User: The target is a DUF91 domain-containing protein from Archaea.

Target sequence: MAERRYIVRYPHMGPEESRIWHKFLAMTSLRFIRIEYDVRVGTGFIPKWLEEEYKTKLELYNKGLISRKELELTEATIKSVSALTKLRIDAVGETEREIWIFEVKPRAGRSALGQLESYYFWFIRQRRPTKPVRLACVCYEVDPNLEPIFASKGIRIFKVPK

Starting nanobody, numbered sequentially along the chain: QVQLVESGGGLVQAGGSLRLSCVVSGSLSNVSAMGWYRQAPGKQRELVAAILSSGRIYYVDSVKGRFTISKDNAKKTVYLQMNSLKPEDTADYFCNLRFGPNGEDEVWGQGTQVTVSS

Structure prediction before any mutation:
């Protein structure tokens, strides 16, 4: 009986996305000097109920009606929730000349477009790279309705075989 | 060394309930959050619920009031009780543990599929 080979996994990718990414790395002519995975950008998301809790607790604290520790619990919750809800870039690959932001999906569509644009916005503001930044989706296939839009925005599509 | 195995997924009619389980093997030392994420086809994986190290619980707005996250430390198990299920809840559900205060180190399970039919 043949032994099952362990599929190479990348920190936050599921099995299918890991297979796509592995194939891309085997096929690509891009010469990465460094690849960083699961790059967190943005500020995270604070749901309205937690924002309201903070406003209420801050007001009570300023009036001397609750302790600093009670306010600190809410602040710690905000910090934790913000960290848990940051945007996550699948891979950031640096070449000698440029930096690539990658989204890995079986099918490149509207979600990949929105993700890549969101990643770009925060990456350049928080990382302040000195090289040009390129956007790409690595996938099996692309939604035909989105293909011209990807092209018009300079977003590269790297197709790998199924 | 830490491994997560999800179970409890399946097919259920809208309005129904499911309970997901995530059994942890290995050490729970320095765990800062225990949570469930979900990913629908073609969509970004999103945080659904988490138990923070403080004991506080987070839910995404779309599930608040319908889902309950809990844990059983003796069984090293994290649960997601999902009530009043909607077709929009259809996704792969992944258990996640995070370590350290910023959650930079984490472990994922393999996922369990939940399908909610109308």
């Amino acid at each position: 009986m043949a032994e099952r080979r362990y599929i190479v996994r990348y920190p936050h990718m599921g099995p299918e996305e890991s297979r796509i990414w592995h194939k891309f790395l085997a096929m690509t002519s891009l010469r990465f000097i460094r690849i960083e995975y699961d790059v967190r950008v943005g500020t995270g998301f604070i749901p309205k109920w937690l924002e309201e809790e903070y406003k209420t607790k801050l007001e009570l604290y300023n009036k001397g009606l609750i302790s600093r520790k009670e306010l600190e619990l809410t602040e710690a919750t905000i910090k934790s929730v913000s960290a848990l809800t940051k945007l996550r870039i699948d891979a950031v690959g640096e070449t000698e000349r440029e930096i690539w932001i990658f989204e890995v999906k079986p099918r490149a569509g509207r979600s990949a477009l929105g993700q890549l644009e969101s990643y770009y916005f925060w990456f350049i503001r928080q990382r302040r790279p000195t090289k040009p930044v390129r956007l790409a989706c690595v996938c099996y296939e692309v939604d035909p309705n989105l293909e011209p839009i990807f092209a018009s925005k300079g977003i590269r599509i790297f197709k790998v075989p199924k | 060394q830490v491994q997560l195995v999800e179970s409890g997924g399946g097919l259920v009619q809208a309005g129904g309930s499911l309970r997901l389980s995530c059994v942890v093997s290995g050490s729970l030392s320095n765990v800062s959050a225990m949570g469930w994420y979900r990913q629908a086809p073609g969509k970004q994986r999103e945080l659904v619920a988490a138990i923070l190290s403080s004991g506080r619980i987070y839910y995404v707005d779309s599930v608040k009031g319908r889902f309950t996250i809990s844990k059983d430390n003796a069984k090293k198990t994290v649960y997601l009780q999902m009530n009043s299920l909607k077709p929009e809840d259809t996704a792969d559900y992944f258990c996640n543990l995070r370590f350290g205060p910023n959650g930079e180190d984490e472990v994922w399970g393999q996922g369990t599929q939940v399908t909610v039919s109308s």

Reply: Every structure and binding effect here is a computed prediction, not a measurement.

User: So if I introduce L52→F and R98→P into the nanobody, does predicted binding go down?

Reply: Yes, it is predicted to drop. The substitutions lie in CDR2 and CDR3, but neither this variant nor the starting design docks reliably, so there are no contacts to explain the drop.

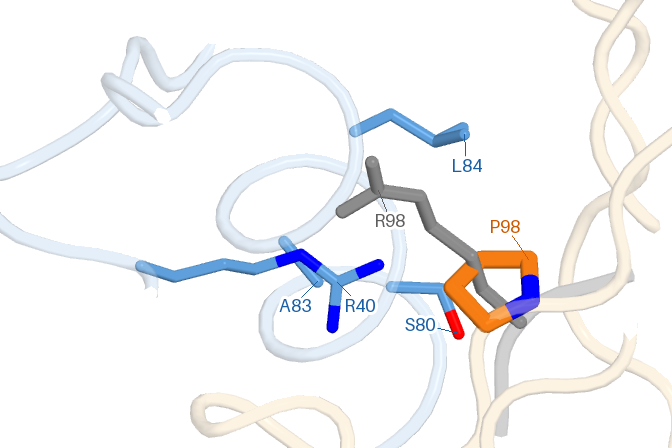
R98→P near target R40, S80, A83 and L84, with the binders overlaid; old side chains are gray, new ones orange and target residues blue. Each close-up shows one of several predicted models, with close polar atoms joined by dashes; only those that persist from model to model count as bonds in the text.

User: Does S32→A disrupt the binder's association with the target?

Reply: Yes, modelled association is disrupted. This removes a hydroxyl from CDR1, but with the pose still uncertain, the cause is unclear.

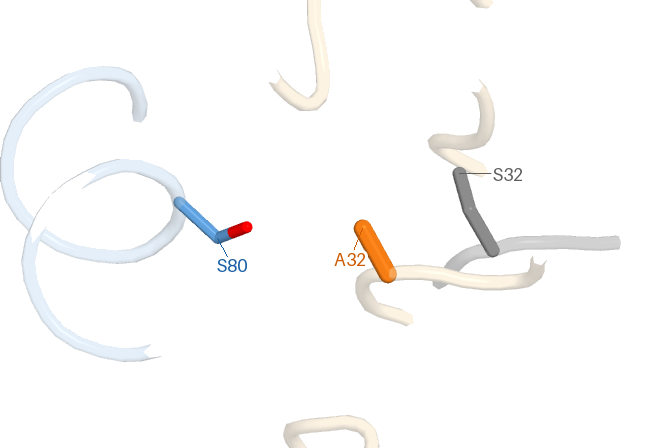
S32→A beside target S80.

User: Determine whether binding rises after L52→T, R98→Y and E106→R.

Reply: No, it is predicted to fall. One substitution in CDR2 and two charge changes in CDR3 still give no dependable pose, and none can be blamed individually.

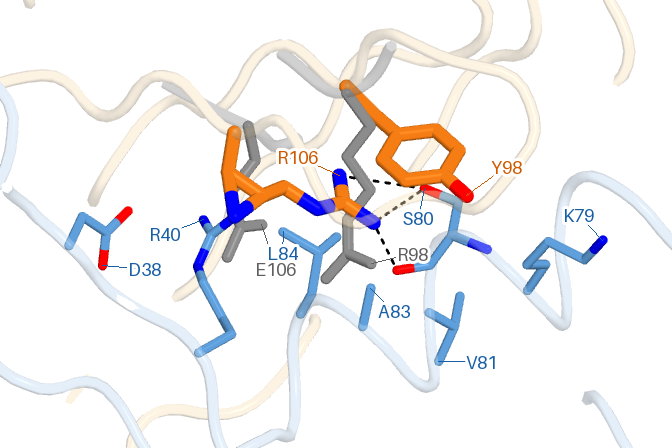
R98→Y and E106→R in an overlay, with target residues including D38, R40 and L84.

User: Say whether L52→Y, R56→L and Y59→W together raise binding.

Reply: They don't; they lower predicted binding. CDR2 becomes more hydrophobic and loses a positive charge, but its placement remains unresolved. The starting design stays the parent sequence.

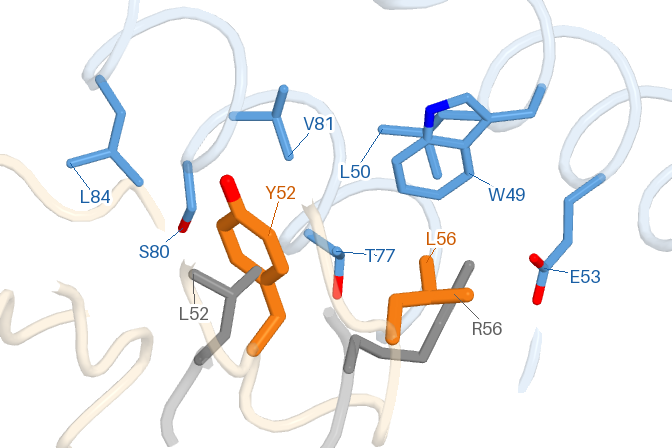
R56→L and L52→Y near target residues including W49, E53, T77 and S80.

User: Is S54→N something I'd regret ordering, binding-wise?

Reply: No, it improves predicted binding. A well-defined pose appears, with N54 in CDR2 resting against L73 on a target helix. The longer side chain may help seat the loop, although one contact hardly explains the whole change. This becomes the parent sequence.

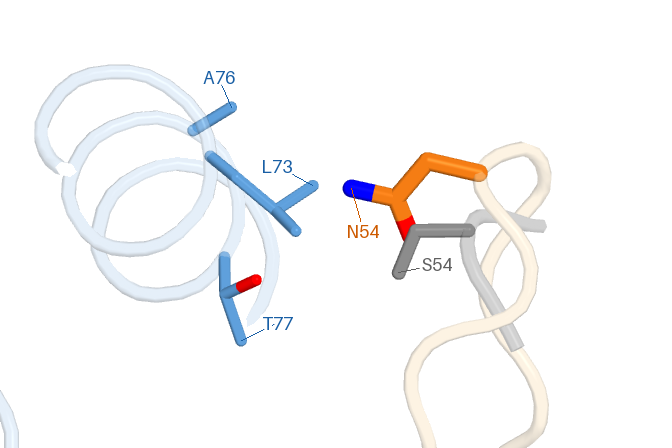
S54→N with target L73, A76 and T77.

User: Judge the variant with A33→L, R56→D and E104→D: does binding to the target drop?

Reply: Yes, predicted binding drops sharply, and no reliable pose remains. In the parent sequence, the binder's A33 sits against target L84, and its E104 makes a backbone hydrogen bond to target R40. Its R56 forms a salt bridge with target E53 and both hydrogen-bonds to and leans on target T77. Aspartate would face E53 with a like charge, and leucine could crowd L84, but the effects cannot be separated.

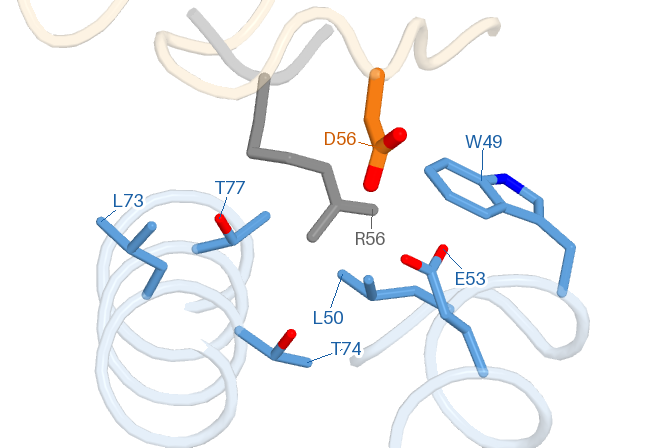
R56→D among target residues including E53, L73 and T77.

User: So if I introduce Y59→D, does binding go down?

Reply: Yes, it is expected to drop, and the docking becomes uncertain. Y59 in CDR2 only grazes target W49, so that contact explains little. The aromatic ring may instead support the nanobody's own structure.

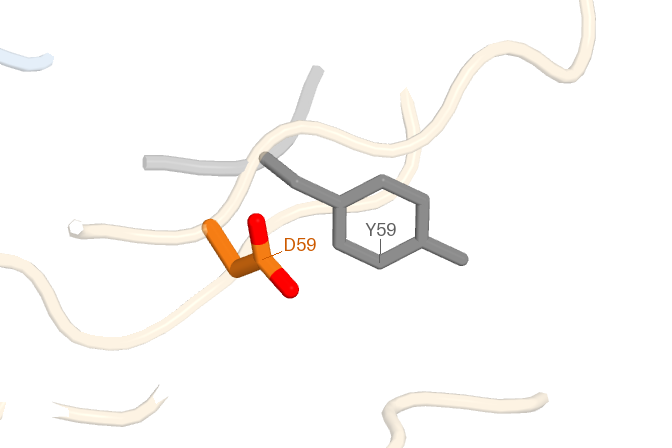
Y59→D, with no target residue close enough to be drawn.

User: Does R98→W disrupt association with the target?

Reply: No, association is predicted to be promoted. R98 in CDR3 touches target L84 but lies near the target's positive R40 and R88. Tryptophan removes that likely repulsion and lays its ring against target R40, A83 and L84. Binder Y37 also gains a hydrogen bond to the target's L84 backbone, the binder's G103 backbone bonds to R40, and binder W108 meets R88. W98 joins the parent sequence.

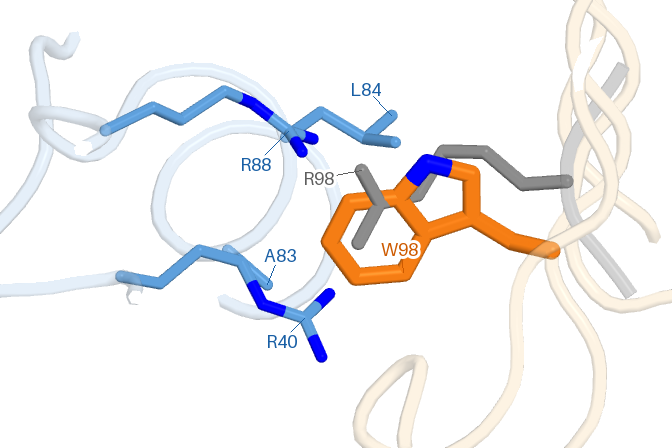
R98→W with target R40, A83, L84 and R88.

User: Determine whether binding rises after L52→S.

Reply: No, predicted binding falls steeply, and the pose is no longer trustworthy. L52 in CDR2 lies against T77 and S80 on the target helix. Serine is small and polar, and probably cannot cover that surface.

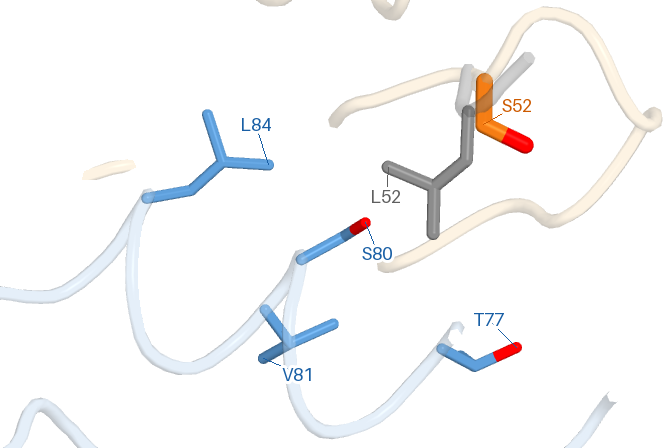
L52→S in an overlay with target T77, S80, V81 and L84.

User: Say whether M34→A, Y58→V and W98→R together raise binding.

Reply: They do, in the prediction. Position 34 in CDR1 has no lasting target contact with either side chain. In CDR2, Y58 touches target P47 and V81, whereas V58 touches W49 and V81, and binder D61 gains a hydrogen bond to the W49 backbone. The compact valine may let this region settle closer.

The restored R98 keeps contact with L84 but again sits near target R40 and R88. Binder Y37 loses its hydrogen bonds to target R88 and the L84 backbone, and binder R45 loses one to the target's H12 backbone. Since tryptophan helps on its own earlier, the other substitutions may be outweighing a cost here. All three carry forward.

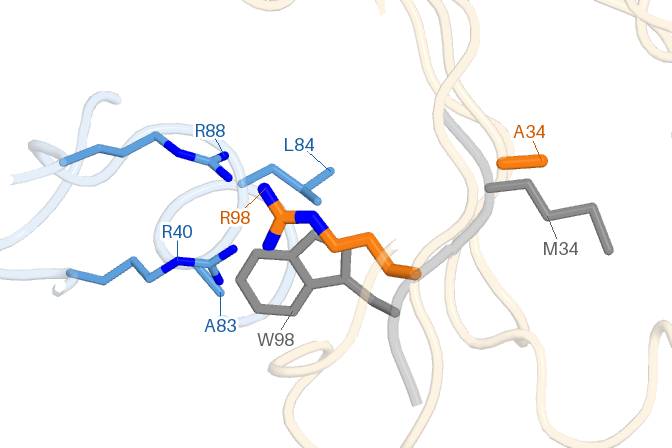
W98→R and M34→A with target R40, A83, L84 and R88.

User: Are Y59→F and R98→L something I'd regret ordering, binding-wise?

Reply: Probably; predicted binding gets worse. F59 keeps the backbone hydrogen bond that Y59 makes to target W49. L98 sheds the positive charge but only brushes target R40 and L84, where arginine packs against L84. Binder Y37 regains its bond to the L84 backbone and binder W108 reaches target H12, yet these do not compensate. Looser packing at 98 or the missing hydroxyl at 59 could be responsible.

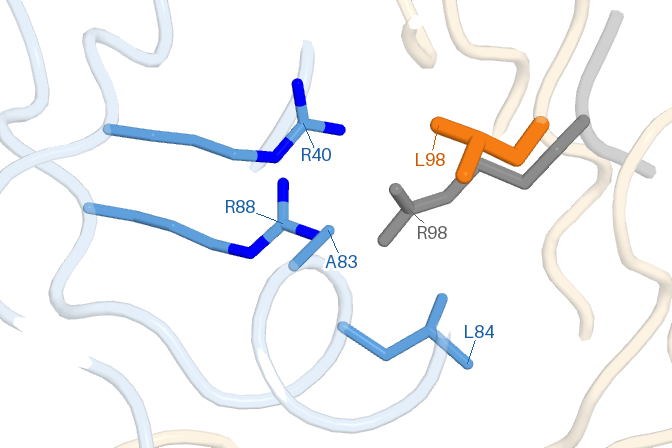
R98→L with target R40, A83, L84 and R88.

User: Judge the variant with D105→I and E106→G: does binding drop?

Reply: No, predicted binding climbs. Neither D105 nor I105 in CDR3 holds a contact with the target. E106 forms a salt bridge with target R88 but also lies near the negative D38, and glycine gives up both interactions.

Binder Y37 recovers its hydrogen bond to the target's L84 backbone, the binder's R45 backbone bonds to R88, and binder W108 rests on target P11. Binder R98 is also no longer close to R88. Less repulsion and a more adaptable loop may explain the gain, though neither substitution is tested alone. Both enter the parent sequence.

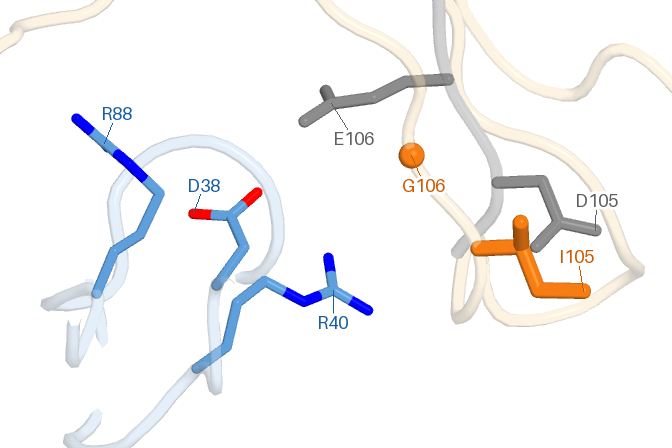
E106→G and D105→I with target D38, R40 and R88.

User: So if I introduce R56→P and E104→V, does binding go down?

Reply: Yes, it is predicted to drop heavily, leaving no settled pose. Proline cannot reproduce R56's salt bridge to target E53 or its hydrogen bond to T77, and it constrains the CDR2 backbone. Binder E104 only skims target R40, so position 56 is the likelier cause.

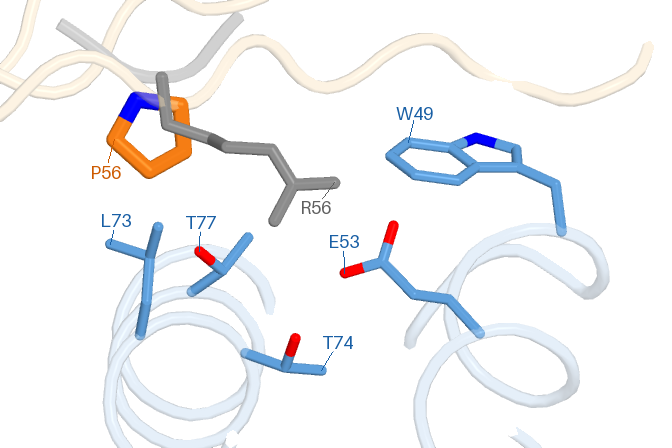
R56→P in an overlay with target residues including W49, E53 and T77.

User: Do L52→F, N102→L and G103→L disrupt association?

Reply: Yes, modelled association is disrupted, though the pose remains well defined. L52 contacts target T77 and S80, while F52 shifts to S80, V81 and L84. In CDR3, L102 loses N102's backbone hydrogen bond to target R40 and makes only glancing contact with R40, K79 and A83. L103 keeps its backbone bond to R40 and adds packing on S80 and L84.

Binder L47 also reaches L84, while binder A33 loses it. The added bulk may rearrange the packing around L84 without repaying the lost hydrogen bond.

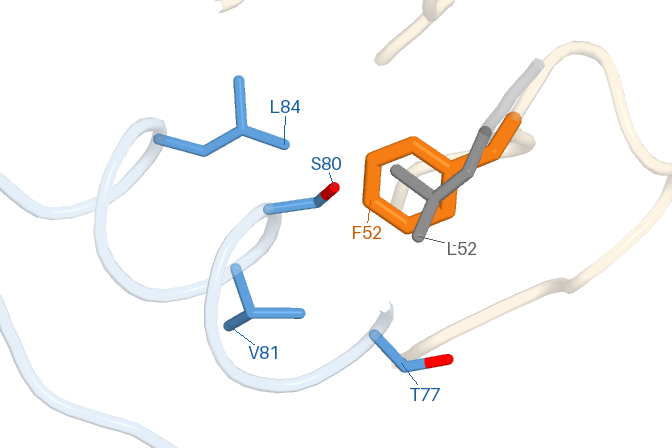
L52→F with target T77, S80, V81 and L84.

User: Determine whether binding rises after R56→K, G103→K and E104→F.

Reply: No, predicted binding falls a long way, and the docking turns unreliable. K56 stays positive but lacks arginine's broad guanidinium group, which may be needed to engage target E53 and T77 together. K103 also puts a positive charge where glycine's backbone bonds to target R40, and F104 adds bulk where glutamate is barely in contact. Any of these could contribute.

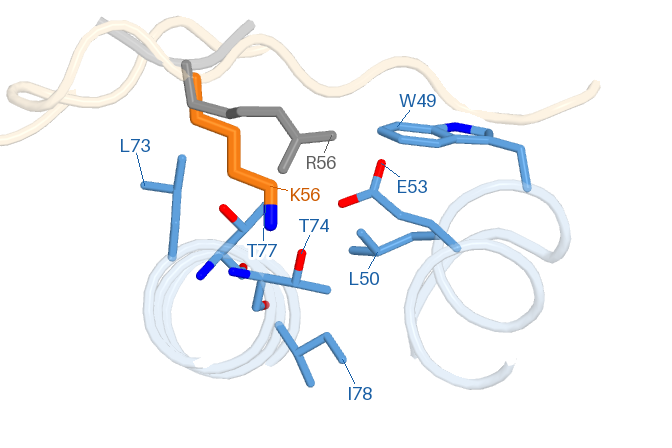
R56→K in an overlay with target residues including E53, T74 and T77.

User: Say whether A33→L, L52→Y and G103→L raise binding.

Reply: They don't; they lower predicted binding greatly, with no dependable pose. All three enlarge a residue at the interface: A33 against target L84, L52 against T77 and S80, and G103 at R40. L103 is compatible with a defined pose in an earlier variant, so crowding from L33 or Y52 is plausible, though unproven.

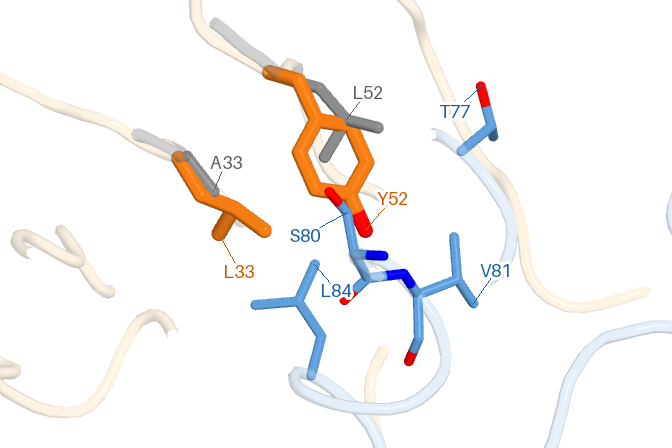
L52→Y and A33→L in an overlay with target T77, S80, V81 and L84.

User: Which design is best overall, and what does this target want?

Reply: The best carries M34→A, S54→N, Y58→V, D105→I and E106→G. It has a confidently modelled interface and far better predicted binding than the start.

Final sequence: QVQLVESGGGLVQAGGSLRLSCVVSGSLSNVSAAGWYRQAPGKQRELVAAILSNGRIVYVDSVKGRFTISKDNAKKTVYLQMNSLKPEDTADYFCNLRFGPNGEIGVWGQGTQVTVSS

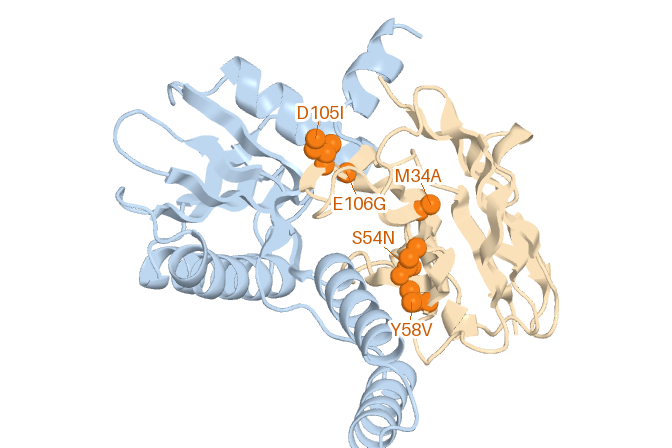
The final complex, with the target pale blue, the binder pale orange and side chains that differ from the start as orange spheres.

Along the target's helices, the predictions favor a small binder residue at 33 against L84, leucine at 52 against T77 and S80, and arginine at 56 for E53 and T77. Asparagine suits 54, although its contact with target L73 does not persist. Around target W49, they favor the binder's compact V58 and aromatic Y59, supported by D61 and K64.

In CDR3, they favor N102 and G103, whose backbones bond to target R40, and the I105 and G106 pair over two acidic residues. Position 98 appears to need packing on target L84, which arginine supplies and tryptophan extends. The binder's framework matters too: Y37 bonds to the target's L84 backbone, L47 touches T85, and R45 and W108 engage the region of P11, H12, D38 and R88.

The predictions argue against serine at binder position 52 and aspartate at 59. Replacing R56, or adding bulk at 33, 52, 102 or 103, also looks unfavorable, although that evidence comes only from combined substitutions.